Nanobody substitutions against a SpoVG family protein

A phenylalanine offers its aromatic ring from one of the strands of the target, a bacterial SpoVG family protein. The binder is a nanobody (VHH), with residues numbered sequentially along each chain. All structures and outcomes here come from computer models, and nothing has been measured.

Target sequence: MDTVSEIQIIPVKPKDGLIAFASFVINGKVYVGNVAVYTRPADHSIRLVYPQKTLPNGKSIHCVHPITRELGEAIEQAVFQRYKQVIPDELS

Starting nanobody: QVQLQESGGGLVQAGGSLRLSCAVSGIIVEFNMMYWYRQAPGKQRELVAIIASGDLTYYADSAKGRFTISRDNTKNTVYLQMDNLKPEDTAVYYCNAQAGLKHYWGQGTQVTVSS

Co-folded model of the target and the binder:
Amino acid sequence: MDTVSEIQIIPVKPKDGLIAFASFVINGKVYVGNVAVYTRPADHSIRLVYPQKTLPNGKSIHCVHPITRELGEAIEQAVFQRYKQVIPDELS
Amino acid sequence: QVQLQESGGGLVQAGGSLRLSCAVSGIIVEFNMMYWYRQAPGKQRELVAIIASGDLTYYADSAKGRFTISRDNTKNTVYLQMDNLKPEDTAVYYCNAQAGLKHYWGQGTQVTVSS
């Protein structure tokens, strides 16, 4: 089964939907960093923006991303769970 | 092997400007999350700015509108341009890089803003 581990969250004060940056390890072997975490409009879920490179024509391509929906959803769930654990709750 | 060296701090009057530099070796600045933090005496270290993939930037409220994080990938260097400095900006400023599972810290550079 696929695993998502070593999740690091750098929370930020929400601005334009951005709430954190994340990194993690897939299956104990592949590190993925530089992932931006946004809230989705109109619900209480997140979306992940994976590392991108902007080409000379202005088009962006992802450097790394999951290719199955199952893995993509597992990453989102694990990242959001970790995010909720690290945001300060004592000030709210 | 990974080394971060901050420079550019000093004493400046309120309203003035400083440009901090963080020279990095052992990792490629373009491909990694880079951060500026600061720590004033008696306070916890706080995030000031982030530069991420695609030059996506984030600023803490205390820095927004006055500070600009940037990088020069050919020099493998990160900058923090600080304008309209205030006495409350007085702190040791630290550069930080995240590479893999580790965070690397510089030794810090002192910024002192006099009224």

That phenylalanine is the target's Phe21. Substitutions are always in the nanobody, and each mutant is made from, and compared with, the best design so far. The starting design cannot be placed on the target with confidence.

Mutant 1. Gln98Lys + Gly100Phe adds a positive charge and an aromatic ring to CDR3, where neither original residue has reliable contacts. The mutant ranks worse and is dropped. Its placement is also uncertain, so there are no contacts to explain why.

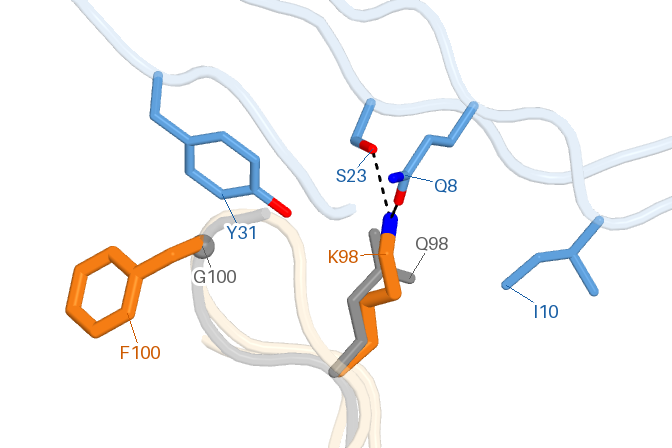
Gln98Lys + Gly100Phe near target Gln8, Ile10, Ser23 and Tyr31, with old side chains gray, new ones orange and target residues blue. Only one of the repeated predictions is pictured each time, with dashes for its possible hydrogen bonds; only those that persist from model to model count as bonds in the text.

Mutant 2. Ile50Met exchanges a branched CDR2 side chain, with no established partners, for a longer, flexible one. Predicted affinity falls, and Ile50 stays. The model still finds no dependable binding position, leaving the cause open.

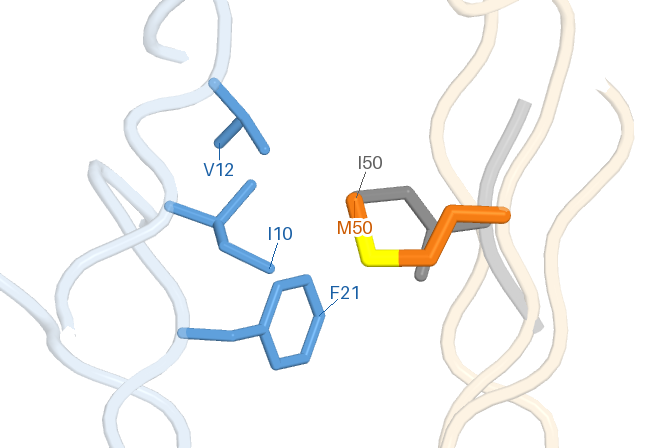
Ile50Met with target Ile10, Val12 and Phe21.

Mutant 3. Leu101Tyr puts a phenol ring in CDR3, replacing a leucine whose contacts are likewise unknown. This mutant ranks worse and is discarded. It too lacks a trustworthy placement from which to infer a reason.

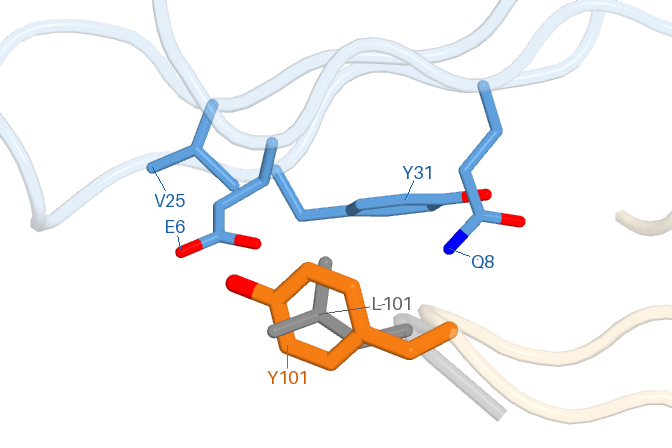
Leu101Tyr with target Glu6, Gln8, Val25 and Tyr31.

Mutant 4. Tyr35Phe removes the hydroxyl from a CDR1 tyrosine with no contacts yet assigned. The modelled interface improves, making this the best design so far. The nanobody now has a credible position, with Phe35 against target Ile10. A nonpolar ring suits that aliphatic neighbour, though the contact alone does not explain why losing the hydroxyl helps.

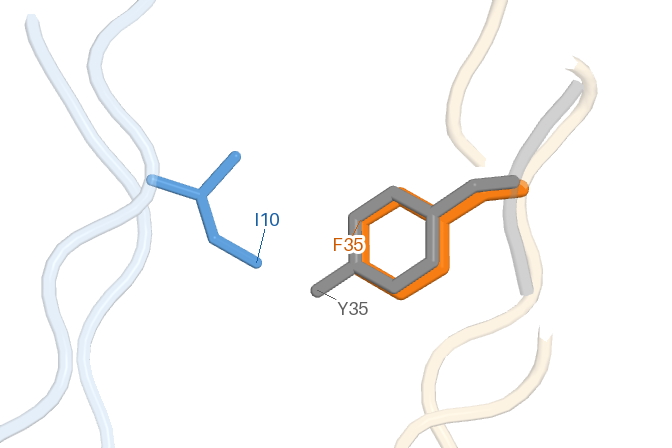
Tyr35Phe with target Ile10.

Mutant 5. Leu56Phe enlarges a CDR2 residue that rests against target Phe21. The mutant ranks worse, so the leucine is kept. The placement becomes uncertain again, perhaps because a rigid ring fits beside Phe21 less easily than an aliphatic side chain.

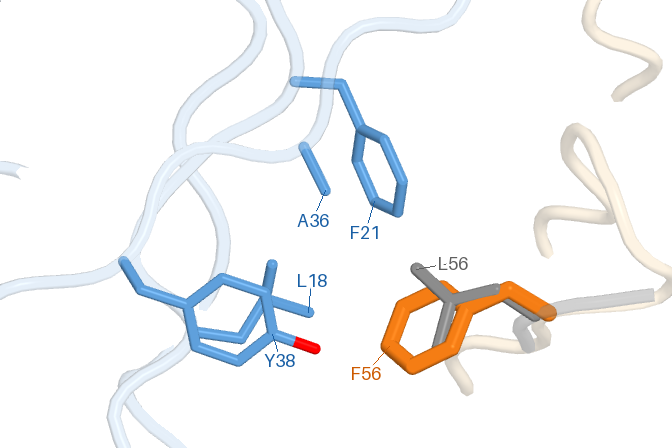
Leu56Phe with target Leu18, Phe21, Ala36 and Tyr38.

Mutant 6. Tyr58Gly + Gly100Glu removes a side chain from CDR2 and adds one to CDR3. Tyr58 lies against target Val12, Leu18 and Phe21 and hydrogen-bonds to the Lys13 backbone, while the Gly100 backbone bonds to target Tyr31. Predicted affinity rises, and both substitutions are carried forward.

Gly58 only grazes Val12 and Phe21, but Glu100 keeps the backbone bond and adds packing against Tyr31. Nanobody Tyr59 now pairs backbone to backbone with target Lys13, Leu56 reaches target Leu18, and the backbone of nanobody Phe31 bonds to target Asn34. Nanobody Ser53 loses target Pro51 and Gln52, and Leu101 loses its bond to target Gln8. Removing the large ring may let CDR2 settle differently, although this mutant cannot separate the two substitutions.

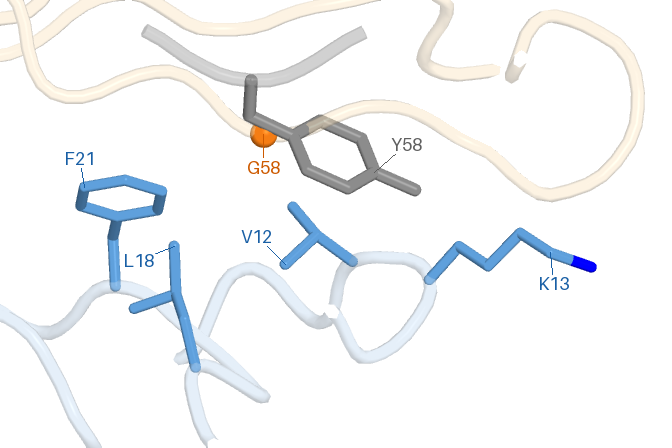
Tyr58Gly with target Val12, Lys13, Leu18 and Phe21.

Mutant 7. Glu100Ser shortens and neutralises the residue that meets target Tyr31 through both packing and a backbone hydrogen bond. Predicted affinity is about the same, and Glu100 remains. Serine still touches the tyrosine but lacks the bond, suggesting that neither that bond nor the negative charge is essential.

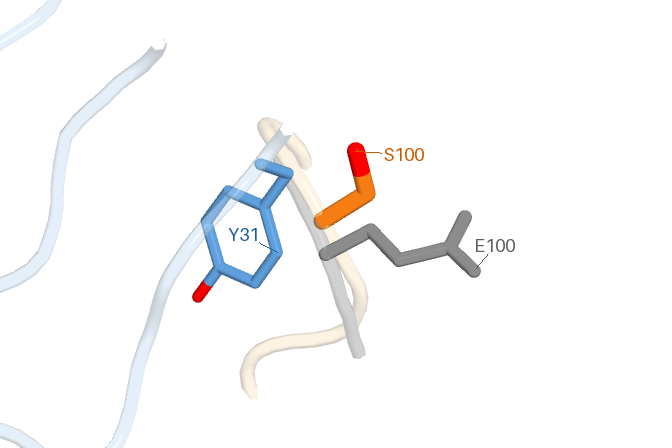
Glu100Ser with target Tyr31.

Mutant 8. Phe31Trp + Leu56Arg alters a CDR1 residue whose backbone bonds to target Asn34, and the leucine lying against target Leu18 and Phe21. The modelled interface deteriorates, and neither is kept. Trp31 retains the bond and reaches target Lys53 and Cys63. Arg56 keeps Phe21, touches target Val49 and hydrogen-bonds to target Tyr38, but gives up Leu18. Nanobody Ser53 also regains target Pro51 and Gln52. Placing a charge on a hydrophobic patch may cost more than these additions return, though the tryptophan could also be responsible.

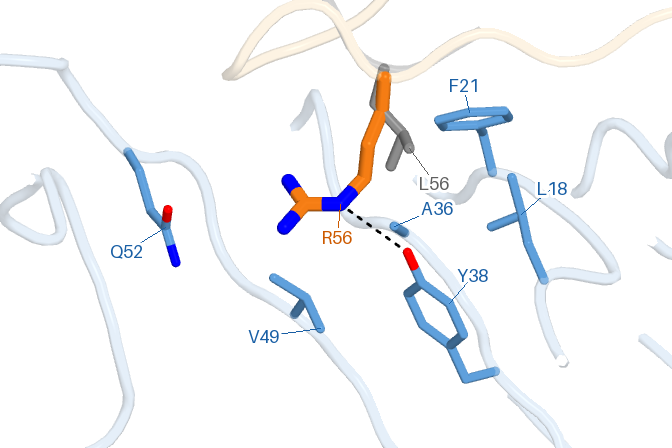
Leu56Arg with target Leu18, Phe21, Ala36, Tyr38, Val49 and Gln52.

Mutant 9. Ser53Arg replaces a small CDR2 residue that sits against target Asn34 and bonds to it through its backbone. Predicted affinity falls sharply, and the substitution is rejected. The model can no longer place the nanobody reliably. A long, positive side chain may be hard to accommodate here, with the target's own Lys53 nearby.

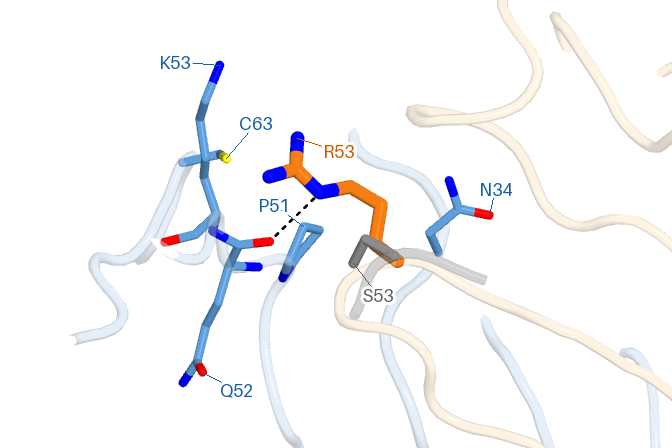
Ser53Arg with target Asn34, Pro51, Gln52, Lys53 and Cys63.

Mutant 10. Phe35Lys + Leu101Met changes the ring touching target Ile10 and the leucine touching target Glu6 and Val25. The pair ranks worse and is set aside. Lys35 still meets Ile10, and Met101 adds target Tyr31 to the leucine's partners, while Glu100 loses its packing against that tyrosine. Nanobody Ser53 again picks up target Pro51 and Gln52. A charge beside nonpolar Ile10 is a plausible cost, but it is not tested alone.

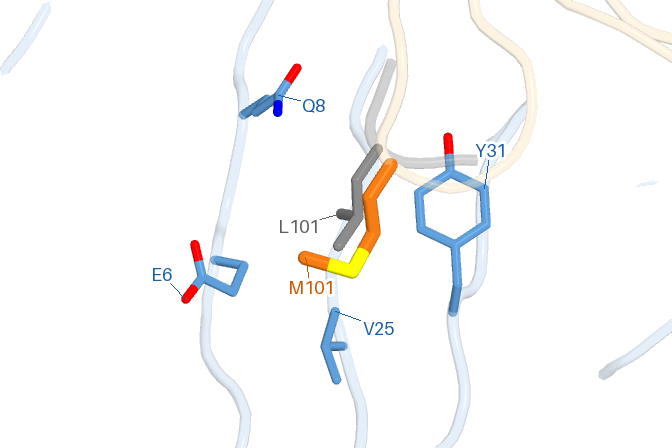
Leu101Met with target Glu6, Gln8, Val25 and Tyr31.

Mutant 11. Ala52Ile extends a CDR2 methyl group that touches target Phe21. The modelled interface improves greatly, and this becomes the best design so far. Ile52 keeps Phe21 and also reaches target Asn34. The larger hydrophobic side chain probably fills space that alanine leaves empty between them.

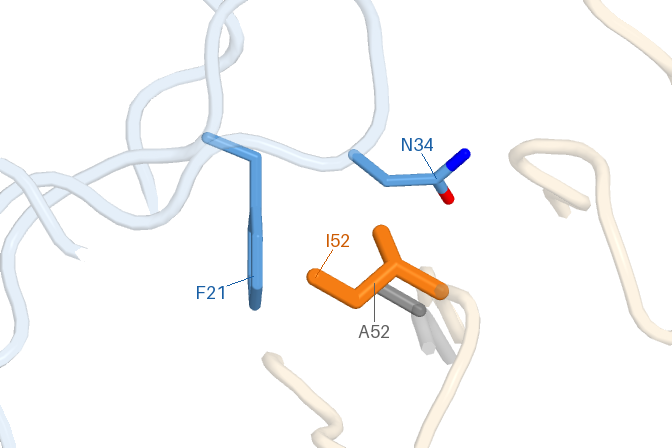
Ala52Ile with target Phe21 and Asn34.

Mutant 12. Phe35Leu + Leu56Ile makes conservative changes to residues touching target Ile10 and Phe21, respectively. The ranking is essentially unchanged, and the pair is not adopted. Both contacts persist, and Ile56 adds target Ala36. Nanobody Glu30 forms a salt bridge with target Lys53, while Gln98 moves its hydrogen bond from target Tyr31 to Gln8. Both positions seem to tolerate another hydrophobic residue, unless opposing effects cancel.

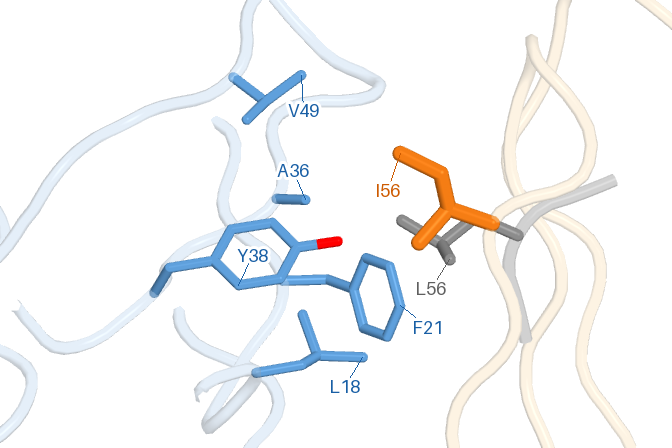
Leu56Ile with target Leu18, Phe21, Ala36, Tyr38 and Val49.

Mutant 13. Glu100Gly restores the original glycine where glutamate lies against target Tyr31 and bonds to it through the backbone. Predicted affinity falls, so Glu100 stays. Glycine makes only faint contact with the tyrosine, and a new bond from Gln98 to target Gln8 does not compensate. Given the result with serine, what probably matters is having a side chain against Tyr31, or a less flexible loop.

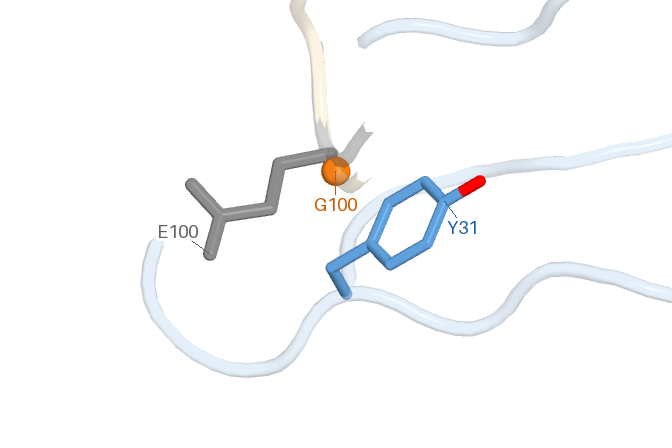
Glu100Gly with target Tyr31.

Mutant 14. Phe35Tyr + Ser53Leu returns the hydroxyl to the ring beside target Ile10 and enlarges the serine that touches and backbone-bonds to target Asn34. The mutant ranks better, and both are retained. Each position keeps its contacts, and nanobody Glu30 gains the salt bridge with target Lys53. That bridge or fuller coverage of Asn34 may contribute, but neither substitution can be credited alone. The preference for phenylalanine in mutant 4 may depend on the surrounding sequence.

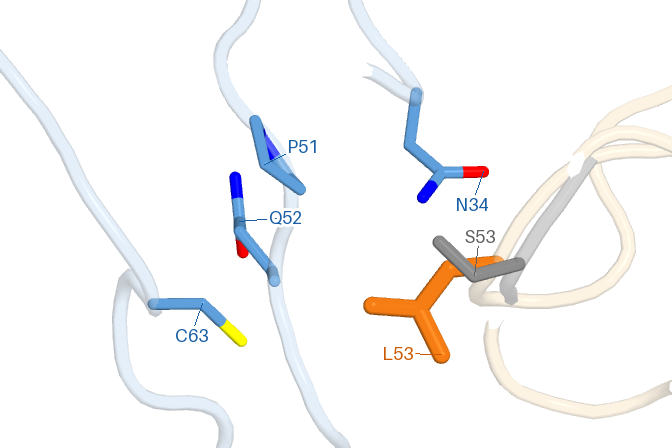
Ser53Leu with target Asn34, Pro51, Gln52 and Cys63.

Mutant 15. Leu53Asp + Gly54Trp changes the leucine against target Asn34 and the adjacent glycine, which just brushes target Gln52. The modelled interface deteriorates, and both are dropped. Asp53 adds a hydrogen bond to Asn34. Trp54 bonds to the Asn34 backbone and spreads over target Ala36, Val49, Pro51 and Gln52, but the salt bridge from Glu30 to target Lys53 disappears. That loss, partial burial of the aspartate or strain from replacing a loop glycine could outweigh the extra contacts.

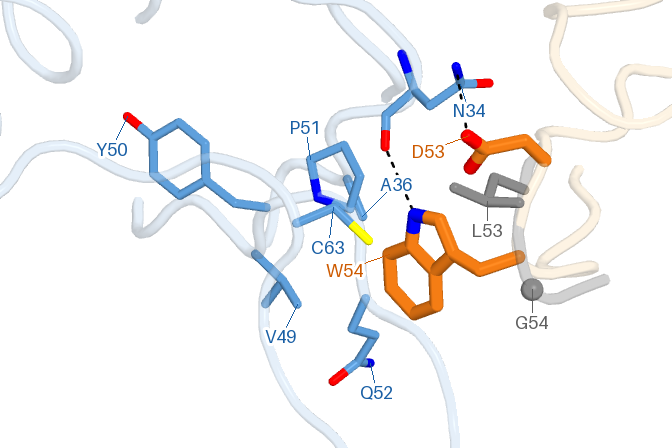
Leu53Asp + Gly54Trp with target Asn34, Ala36, Val49, Tyr50, Pro51, Gln52 and Cys63.

Mutant 16. Tyr59Arg + Leu101Ile alters the CDR2 residue paired backbone to backbone with target Lys13, and the CDR3 leucine now touching target Glu6, Val25 and Tyr31. Predicted affinity rises, giving a new best design so far. Arg59 preserves the backbone pairing, and nanobody Asp61 gains a salt bridge with Lys13. Ile101 keeps Glu6, releases Val25 and Tyr31, and bonds to target Gln8 through its backbone. The new polar contacts may explain the gain, with each substitution's share unknown.

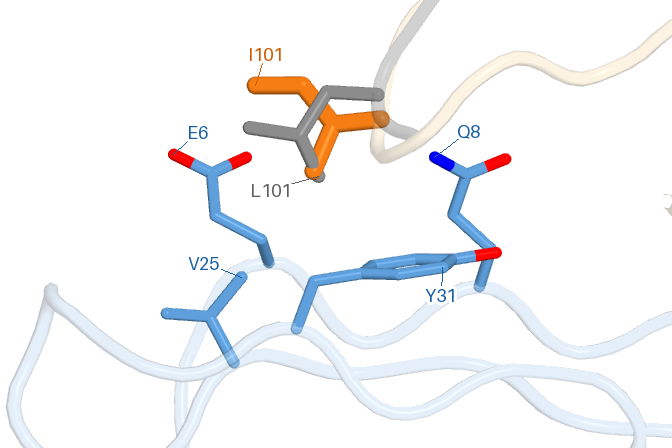
Leu101Ile with target Glu6, Gln8, Val25 and Tyr31.

Mutant 17. Met33Gly removes a CDR1 side chain that lies across target Gly33 and Asn34. The mutant ranks far worse, and the methionine is kept. The glycine retains only a marginal contact with Asn34. Methionine probably covers backbone left accessible by the target's glycine, so removing it leaves a gap and may also loosen CDR1.

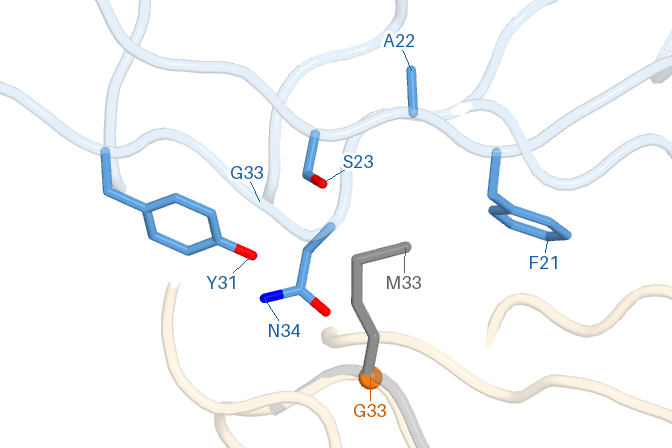
Met33Gly with target Phe21, Ala22, Ser23, Tyr31, Gly33 and Asn34.

The best design overall is mutant 16, which ranks far better than the start and has a confidently modelled interface. It carries Ala52Ile + Ser53Leu + Tyr58Gly + Tyr59Arg + Gly100Glu + Leu101Ile, with position 35 back to tyrosine.

Final nanobody: QVQLQESGGGLVQAGGSLRLSCAVSGIIVEFNMMYWYRQAPGKQRELVAIIILGDLTGRADSAKGRFTISRDNTKNTVYLQMDNLKPEDTAVYYCNAQAEIKHYWGQGTQVTVSS

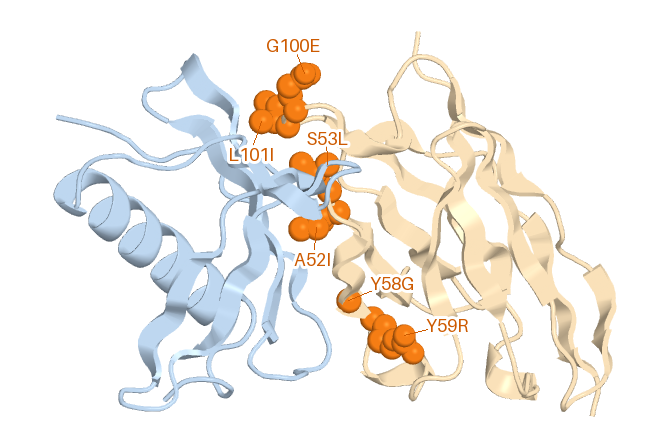
The final complex, with the target pale blue, the nanobody pale orange and side chains that differ from the start as orange spheres.

The predictions favor hydrophobic coverage of target Ile10, Leu18 and Phe21 and of the Gly33–Asn34 loop. The clearest evidence is for nanobody Ile52, spanning Phe21 and Asn34, and Met33, lying over that loop. Nanobody Tyr35, Leu47 and Ile50 cover Ile10, while Ile50 and an aliphatic residue at 56 also meet Phe21. Leucine is acceptable at nanobody position 53, whose backbone joins that of Phe31 in bonding to target Asn34.

Around this core, the favored design pairs its Glu30 and Asp61 with target Lys53 and Lys13, and bonds to the Lys13 backbone through position 59, next to a glycine at 58. In CDR3, Gln98 hydrogen-bonds to target Ser23 and Tyr31, while His103 and the Ile101 backbone bond to target Gln8. Position 100 does better with glutamate or serine against Tyr31 than with glycine.

The predictions argue against glycine at nanobody position 33, arginine at 53 and phenylalanine at 56, and more tentatively against methionine at 50 and tyrosine at 101. Lysine at 35, aspartate at 53, arginine at 56 and tryptophan at 31 or 54 are suspect, though each is tested only in a pair. Reaching more of the target does not by itself raise predicted affinity.